Student: Which surface of the target, a DUF433 domain-containing protein, does this nanobody cover?

The target sequence is: MVTVESIDLITIDPDMRGGRPCIAGTGLRVIDITMATIFHDRTPGEIASDFDVSLAEVYAALAYYYQHKAQLDQDIREQVSIAQQFKQQSLGSQHASLLS

The starting nanobody is: QLQLVESGGGLVQPGGSLRLSCAASGFKIRHEDLAWVRQPHGKGLEYIATIELVGGPTWYSDSVKGRFTISRDNAKNTLYLQMNSLKPEDTAMYYCAKTDVDTDLGEVTLYKGQGTQVTVSS

This is the structural model for those sequences.
């Protein structure tokens, strides 16, 4: 009989980072790990050290990314686009909508 | 409770230098995207420099590129802005901030401190 073992290192909490998948117990998103590893050539060991998380947590985030790659790639593109747009637009207007 | 406390502002002559510091508490800056923004009197906020948590390139607005340097010390939980070759146009309240992109609203949320005044005049 096959028993499925779970690795409980990635969580979704609607009150954390807008419901984005995060390393459990932190605000560090799966896409943060993905961008560091895949787009900035950081090794999993470097990421674990730099962010003070376990290597198991880093690899869990990467596994989650590859299981949800299409959606998370779109999320990354959307996040980058919004951030770039705000940098280019100058913050000359009131920022009440930017305060939580 | 999250806090960001800026310091290091003051009065300086054109061409001078200042180094701003931002002490963070209640969160780890190594887990955040960080920025310096400024607000000239009677005007809105302006992004001037960003530094991303994942080691992406720093970004500078054209108005400060080549003169200002953003940096951080994760061990001290502190963000810095080195400002060289200051101009009267750099006079503003300077805030450090952590940033969060809200894709549902298409906005960037800034969590900023109370600011430190920089005044550049003869």
């Amino acid at each position: 009989m096959v028993t499925v073992e779970s690795i409980d290192l990635i969580t979704i909490d609607p009150d954390m980072r807008g419901g984005r998948p995060c390393i459990a117990g932190t605000g560090l998103r799966v896409i943060d790990i993905t961008m560091a590893t895949i787009f900035h050539d950081r090794t999993p060991g470097e990421i674990a050290s730099d962010f003070d998380v376990s290597l198991a947590e880093v690899y869990a985030a990467l596994a989650y990314y590859y299981q949800h790659k299409a959606q998370l790639d779109q999320d990354i593109r959307e996040q980058v686009s919004i951030a770039q747009q705000f940098k280019q637009q100058s913050l000359g207007s009131q920022h009440a909508s930017l305060l939580s | 409770q999250l806090q960001l406390v800026e310091s290091g502002g003051g009065l300086v002559q054109p061409g001078g230098s200042l180094r701003l510091s931002c002490a963070a508490s209640g969160f780890k800056i190594r887990h955040e995207d960080l920025a310096w923004v400024r607000q000239p009197h009677g005007k809105g906020l302006e992004y001037i420099a960003t530094i991303e948590l994942v080691g992406g390139p720093t970004w500078y607005s054209d108005s400060v590129k080549g003169r200002f340097t953003i940096s951080r010390d994760n061990a001290k939980n502190t963000l810095y802005l080195q400002m060289n070759s200051l101009k009267p146009e750099d006079t503003a309240m300077y805030y450090c901030a952590k940033t969060d992109v809200d894709t549902d609203l298409g906005e960037v949320t800034l969590y900023k401190g109370q600011g430190t005044q920089v005044t550049v005049s003869s």

Tutor: It covers a largely helical surface. With each chain numbered sequentially, without an antibody scheme, one patch includes target D32, A36, H40, F51 and D52, met by binder K28, R30, H31, L53 and V54. Another follows the target helix from E78 to K87, met by the binder's framework and third binding loop, CDR3. That loop also reaches target R17 and R20. All structures and binding effects here are computed estimates, still needing confirmation by experiment.

Student: Each candidate is compared with the parent sequence, meaning the best design so far. What happens with the binder swaps V101Y, G106I and E107P?

Tutor: The modelled interface deteriorates. In the parent's CDR3, V101 rests against target Q79 and I82, G106 grazes target I82 and F86, and E107 lies against that same phenylalanine. The candidate has no reliable pose, so crowding or a proline-distorted loop is only a guess.

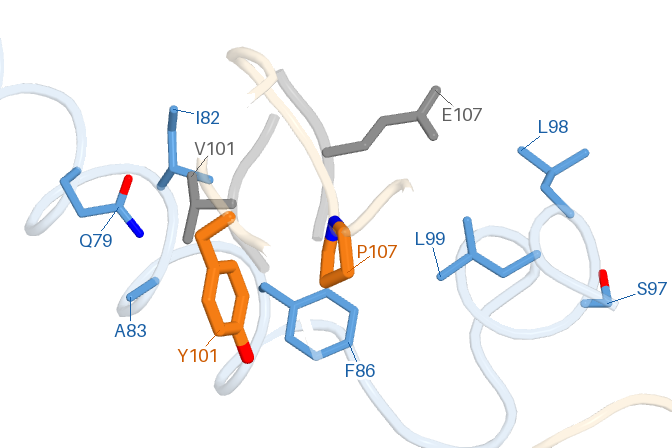
V101Y and E107P are shown near target Q79, I82 and F86, with old side chains gray, new ones orange and target residues blue. In every panel, a dashed line is a polar contact in that particular model; the text goes by what most predictions agree on, which may be fewer bonds.

Student: What about D100E, in the same loop?

Tutor: The modelled interface holds level. Either acid forms a salt bridge with target R17, so the longer side chain seems tolerated. Binder V54 and P57 gain contacts with target F51 and H40, respectively, without a clear benefit, and the parent sequence stays.

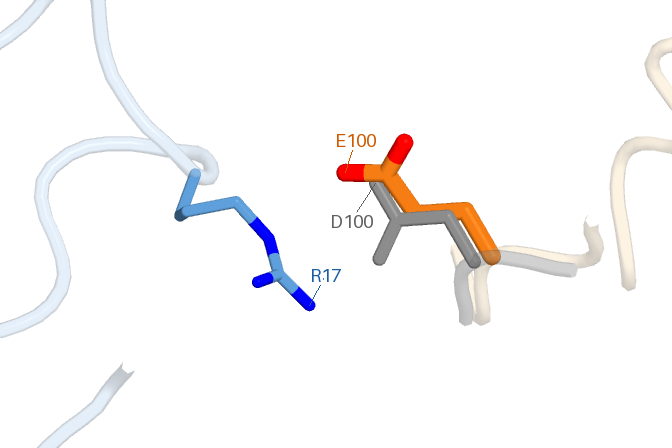
D100E is shown beside target R17.

Student: How do R30Y and V54I fare together?

Tutor: They make the modelled interface deteriorate. Binder R30, in the first binding loop, lies against target F51 and D52. V54, in the second, touches target A36 and H40 and makes a backbone hydrogen bond to target R42. The replacements cannot be placed confidently, and either could be responsible.

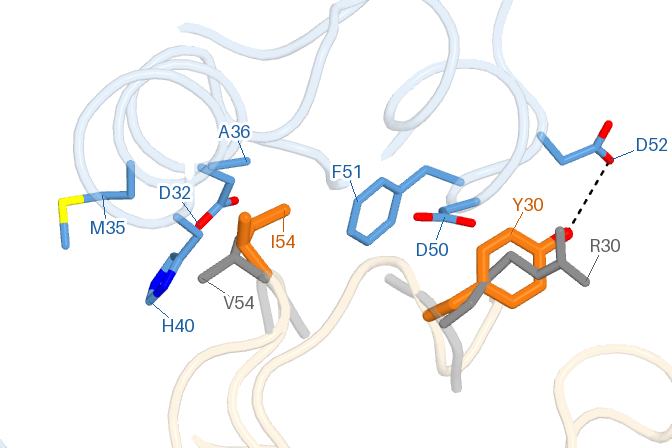
V54I and R30Y appear with target A36, H40, F51 and D52.

Student: And R30H with G106Y?

Tutor: Again the modelled interface deteriorates. Histidine is shorter than arginine and mostly neutral, perhaps a poorer neighbour for acidic target D52. Tyrosine replaces a flexible glycine near target I82 and F86. The new contacts are too uncertain to settle the cause.

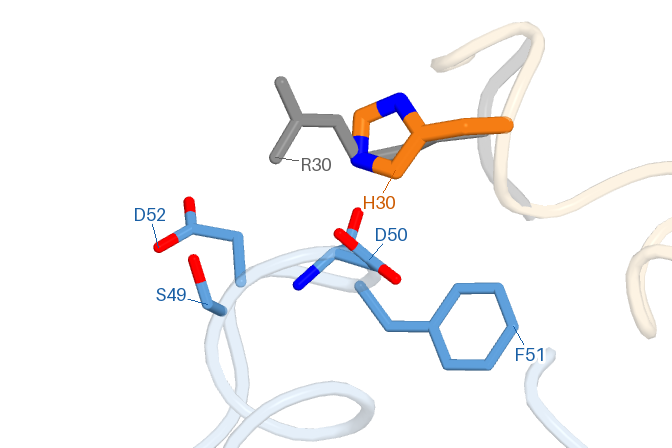
R30H is laid onto the parent's pose near target F51 and D52.

Student: What do D102T and E107A do?

Tutor: With these, the modelled interface deteriorates. Both remove negative charge from CDR3, where D102 only brushes target I82 and E107 leans on target F86. Alanine may cover that ring less well, but no dependable pose supports the idea.

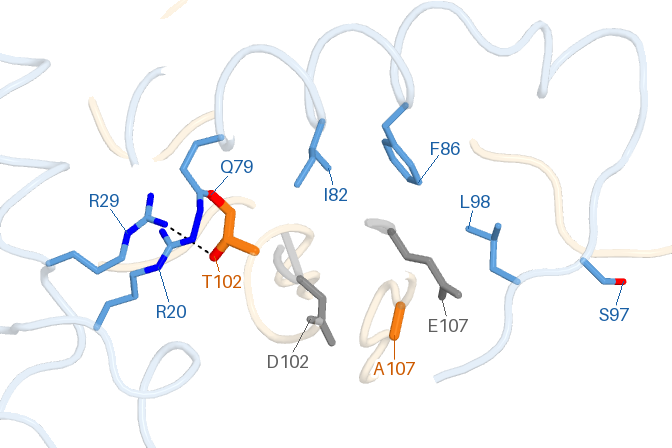
D102T and E107A are drawn with target R20, I82 and F86.

Student: Suppose the only swap is V108I.

Tutor: The modelled interface is essentially unchanged. Valine and isoleucine are both branched and nonpolar, and both sit against target F86. The swap is not carried forward.

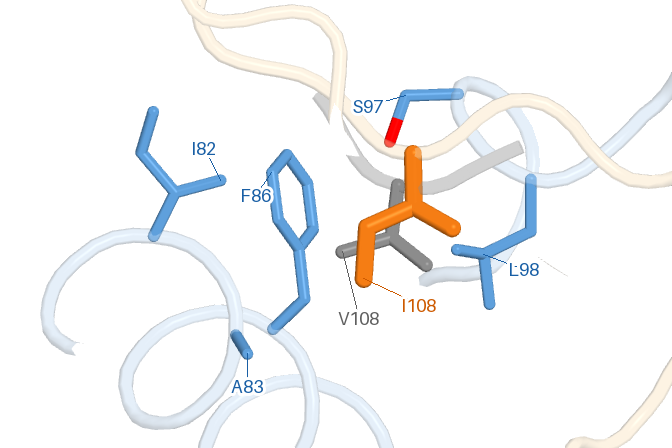
V108I appears near target I82, A83 and F86.

Student: What if R30Y is paired with D102I?

Tutor: The modelled interface deteriorates, with no trustworthy placement. The swaps replace the arginine against target F51 and D52 and the aspartate skimming target I82. Each candidate replacing binder R30 has lost ground, suggesting that arginine suits this spot, though none changes it alone.

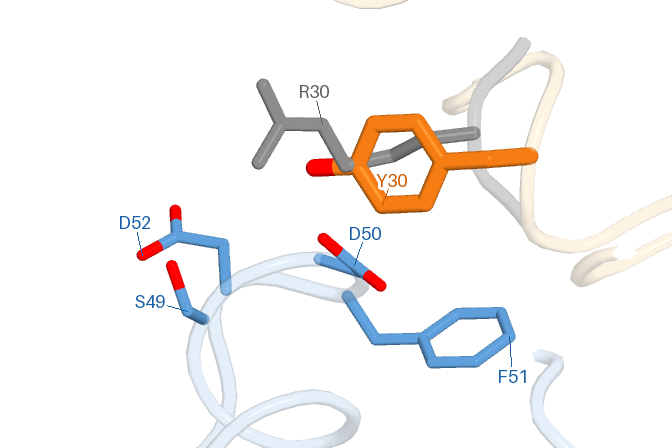
R30Y is shown with target D50, F51 and D52.

Student: How about K28Y and D100Y?

Tutor: Here too the modelled interface deteriorates. The parent has salt bridges from K28 to target D52 and from D100 to target R17. Neutral tyrosines cannot reproduce those charge pairs, a plausible explanation even though their own contacts are unresolved.

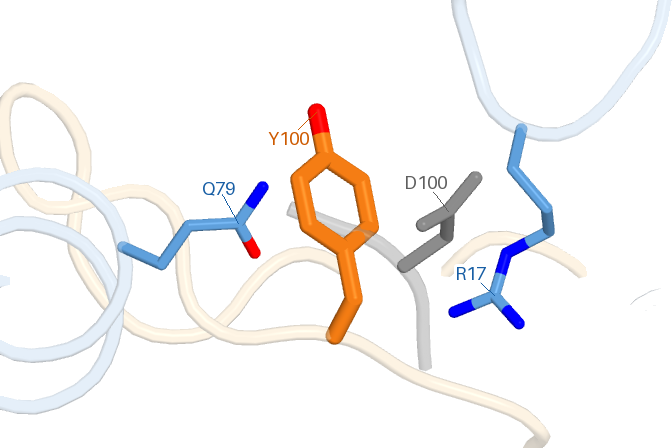
D100Y is overlaid on the parent's pose beside target R17 and Q79.

Student: What comes of W59L, T103I and E107F?

Tutor: This candidate's modelled interface deteriorates. Binder W59 and E107 lie against target K87 and F86, respectively, while T103 hydrogen-bonds to target R20 and nestles against target E78, Q79 and I82. Isoleucine lacks threonine's hydroxyl and leucine lacks tryptophan's broad face. Either loss might matter, but the new arrangement is uncertain.

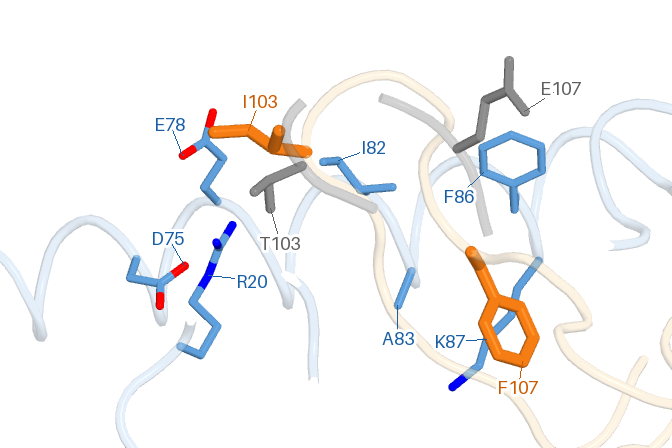
T103I and E107F are laid onto the parent's pose near target R20, I82 and F86.

Student: And H31N, T103A and Y111I?

Tutor: The modelled interface deteriorates, and no convincing pose emerges. Binder H31 touches target F51 and hydrogen-bonds to its backbone, whereas binder Y111 has no steady partner. Losing the histidine ring could hurt, as could removing the threonine hydroxyl near target R20.

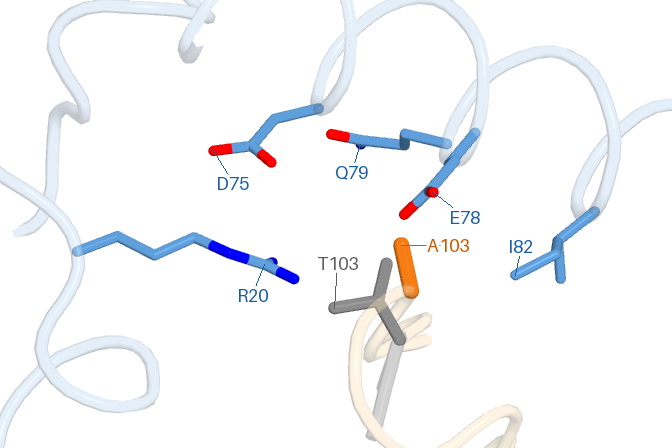
T103A is drawn among target R20, E78, Q79 and I82.

Student: What happens with E32F and D100E?

Tutor: The modelled interface improves, and this candidate becomes the parent sequence. Binder E32 has no steady contact, but F32 lies against target R17, while E100 keeps the salt bridge and also presses against that arginine. Elsewhere, binder V54 gains contact with target F51, and binder Y47 loses target K87. Since D100E alone is neutral, the phenylalanine probably makes the difference, perhaps with glutamate's help. An aromatic face suits arginine's flat, positively charged end.

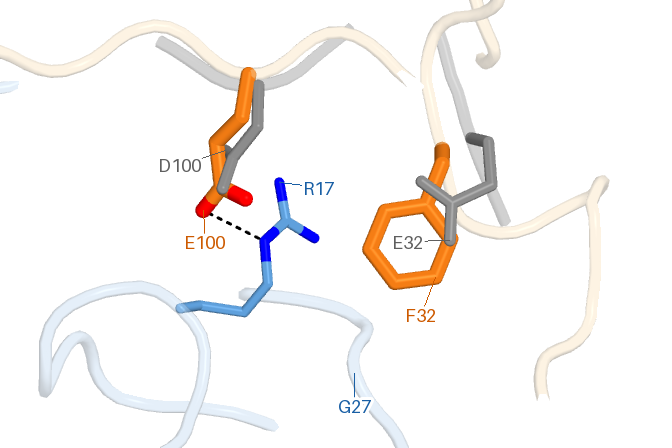
D100E and E32F appear with target R17 and G27.

Student: From that parent, what do L53M, L110T and Y111L give?

Tutor: The modelled interface deteriorates sharply. Binder L53 sits against target D32 and F51. In this parent, Y111 contacts L98 and L99 in the target's tail, and binder L110 brushes the stretch just before them. Both regions may be disturbed, but the replacements cannot be reliably located.

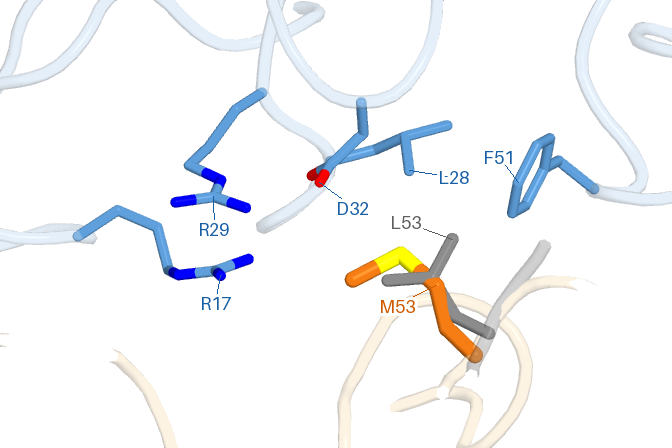
L53M is shown near target L28, D32 and F51.

Student: What about F32E, V101L and E107K?

Tutor: There is a large deterioration in the modelled interface. The swaps remove the ring against target R17, reshape the side chain against target Q79 and I82, and reverse the charge of a residue now hydrogen-bonded to target S93. No credible pose is available to separate these effects.

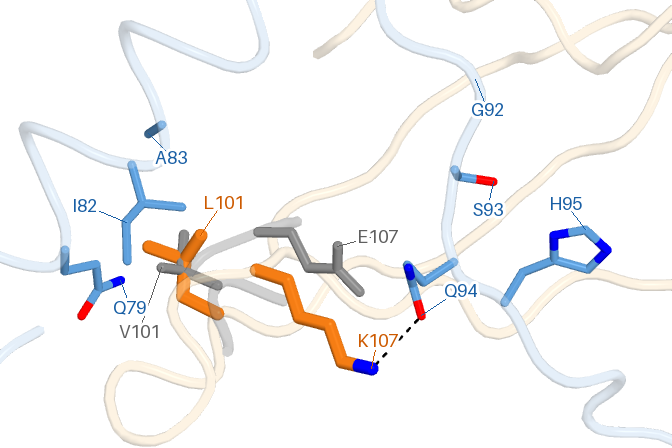
V101L and E107K are drawn with target Q79, I82 and S93.

Student: Does L105N change anything?

Tutor: The modelled interface stays about the same, so the parent sequence keeps leucine. Neither side chain touches the target steadily, which may explain why this CDR3 position accepts a polar residue.

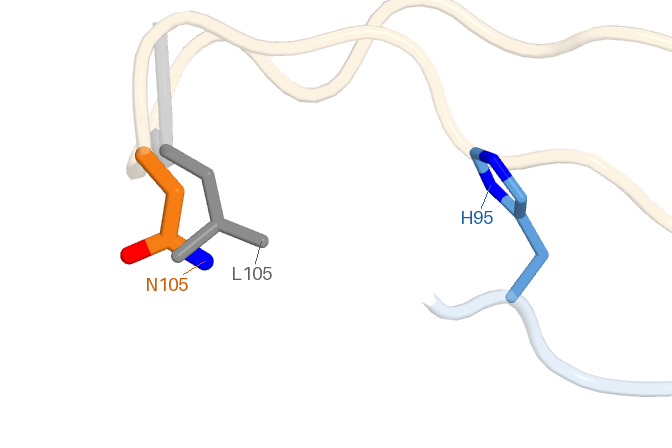
L105N is shown with target H95.

Student: How do T103E and G106K turn out?

Tutor: The modelled interface deteriorates. Binder E103 replaces the hydrogen bond to target R20 with a salt bridge and retains threonine's other contacts. Binder K106 pairs with target E78, where glycine only grazes target I82. Binder D104 also bridges to target R20, while binder H31 loses target T26. These contacts do not readily explain the result, though stripping water from the charges may cost more than pairing them returns.

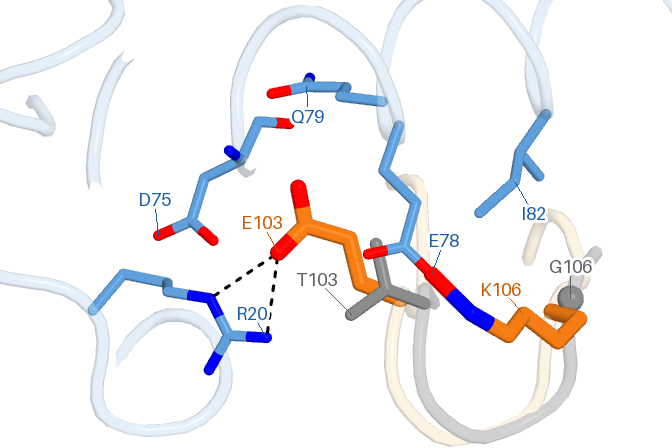
T103E and G106K appear beside target R20, E78 and I82.

Student: What does V108I do in the current parent?

Tutor: This time the modelled interface improves, and I108 joins the parent sequence. Like valine, it rests on target F86. Binder W59 now reaches that ring too, while binder Y47 loses target L91. The extra carbon may help the nonpolar cluster fit, but the earlier neutral result suggests that any benefit depends on the surrounding sequence.

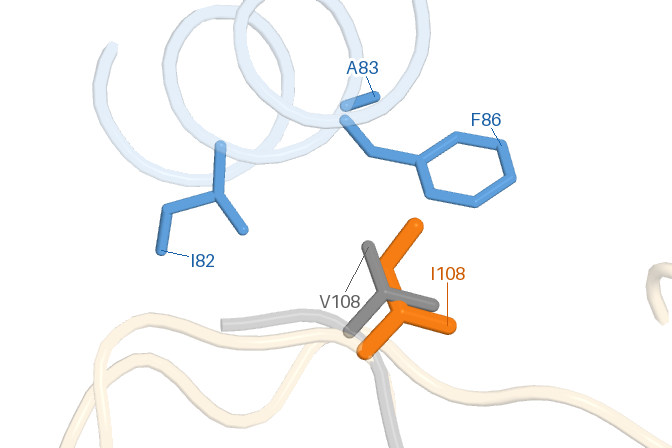
V108I is drawn beside target I82, A83 and F86.

Student: And V101L by itself?

Tutor: The modelled interface deteriorates badly. Leucine touches target Q79 and I82 just as valine does, so the partners alone do not explain it. Leucine is longer and branches farther from the backbone, which may fit poorly against this helix. Valine stays.

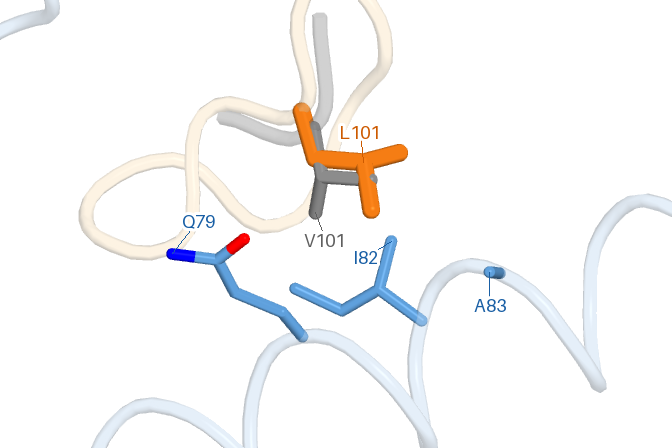
V101L is shown against target Q79, I82 and A83.

Student: What is the effect of P57E, G106F and L110G?

Tutor: Together they improve the modelled interface, and all are kept. Binder P57 and L110 have no steady contacts in the parent, whereas E57 forms a salt bridge with target K87 and G110 makes a backbone-to-backbone hydrogen bond with target L99. Binder F106 settles against target I82, which glycine only skims. Binder V54 loses target F51, and binder E100 loses its packing against target R17 but keeps the salt bridge. Charge pairing, nonpolar coverage and a closer backbone approach could each contribute, as none is tested alone.

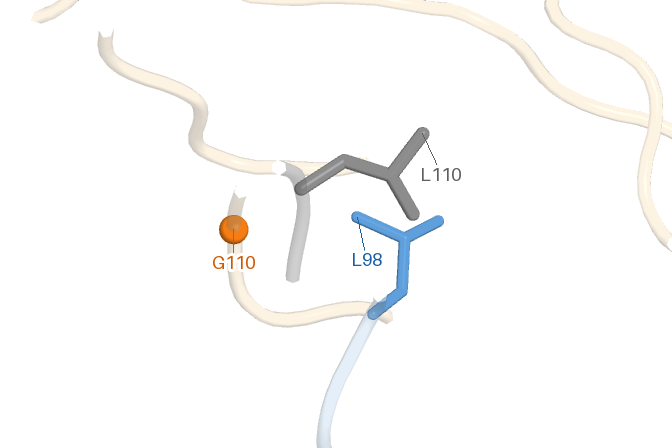
L110G appears near target L98.

Student: Which design comes out best overall?

Tutor: That candidate does, carrying E32F, P57E, D100E, G106F, V108I and L110G. Its modelled interface improves greatly over the start, although confidence in the predicted interface is moderate.

Its sequence is: QLQLVESGGGLVQPGGSLRLSCAASGFKIRHFDLAWVRQPHGKGLEYIATIELVGGETWYSDSVKGRFTISRDNAKNTLYLQMNSLKPEDTAMYYCAKTEVDTDLFEITGYKGQGTQVTVSS

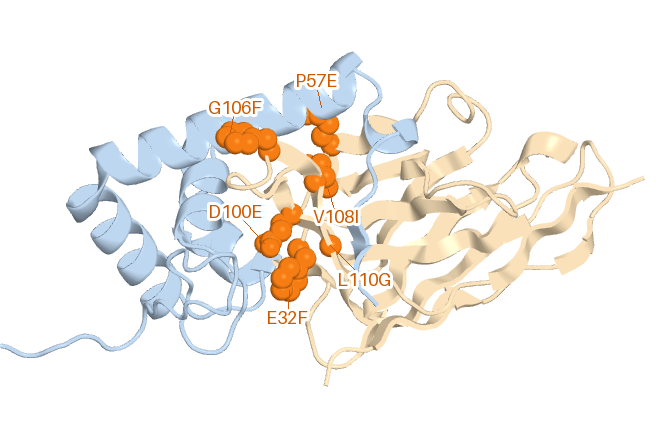
The whole final complex shows the target in pale blue and the binder in pale orange, with side chains that differ from the start as orange spheres.

Student: So what does this target want from a binder?

Tutor: The predictions favor closely fitting nonpolar side chains along the target helix: binder V101 and F106 against target I82, and binder I108, W59 and Y47 around target F86. At target R17, they favor an aromatic ring at binder position 32 alongside an acid at 100. Binder T103 offers a small hydrogen-bonding partner to target R20, and binder E52 and E57 offer acids to target K87.

Around target F51 and D52, the favored binder retains positive K28 and R30, the ring of H31 and nonpolar L53, with V54 against target A36 and H40. Along the target's tail, L98 meets nonpolar binder V37, L45 and A97, while target L99 bonds to the backbone of binder G110 and K112.

The clearest swap to avoid is V101L. Replacing binder R30 or T103, or exchanging the charges at 28 and 100 for tyrosines, also looks unfavorable, though that evidence comes only from combined swaps. Extra salt bridges are no guarantee of stronger predicted binding.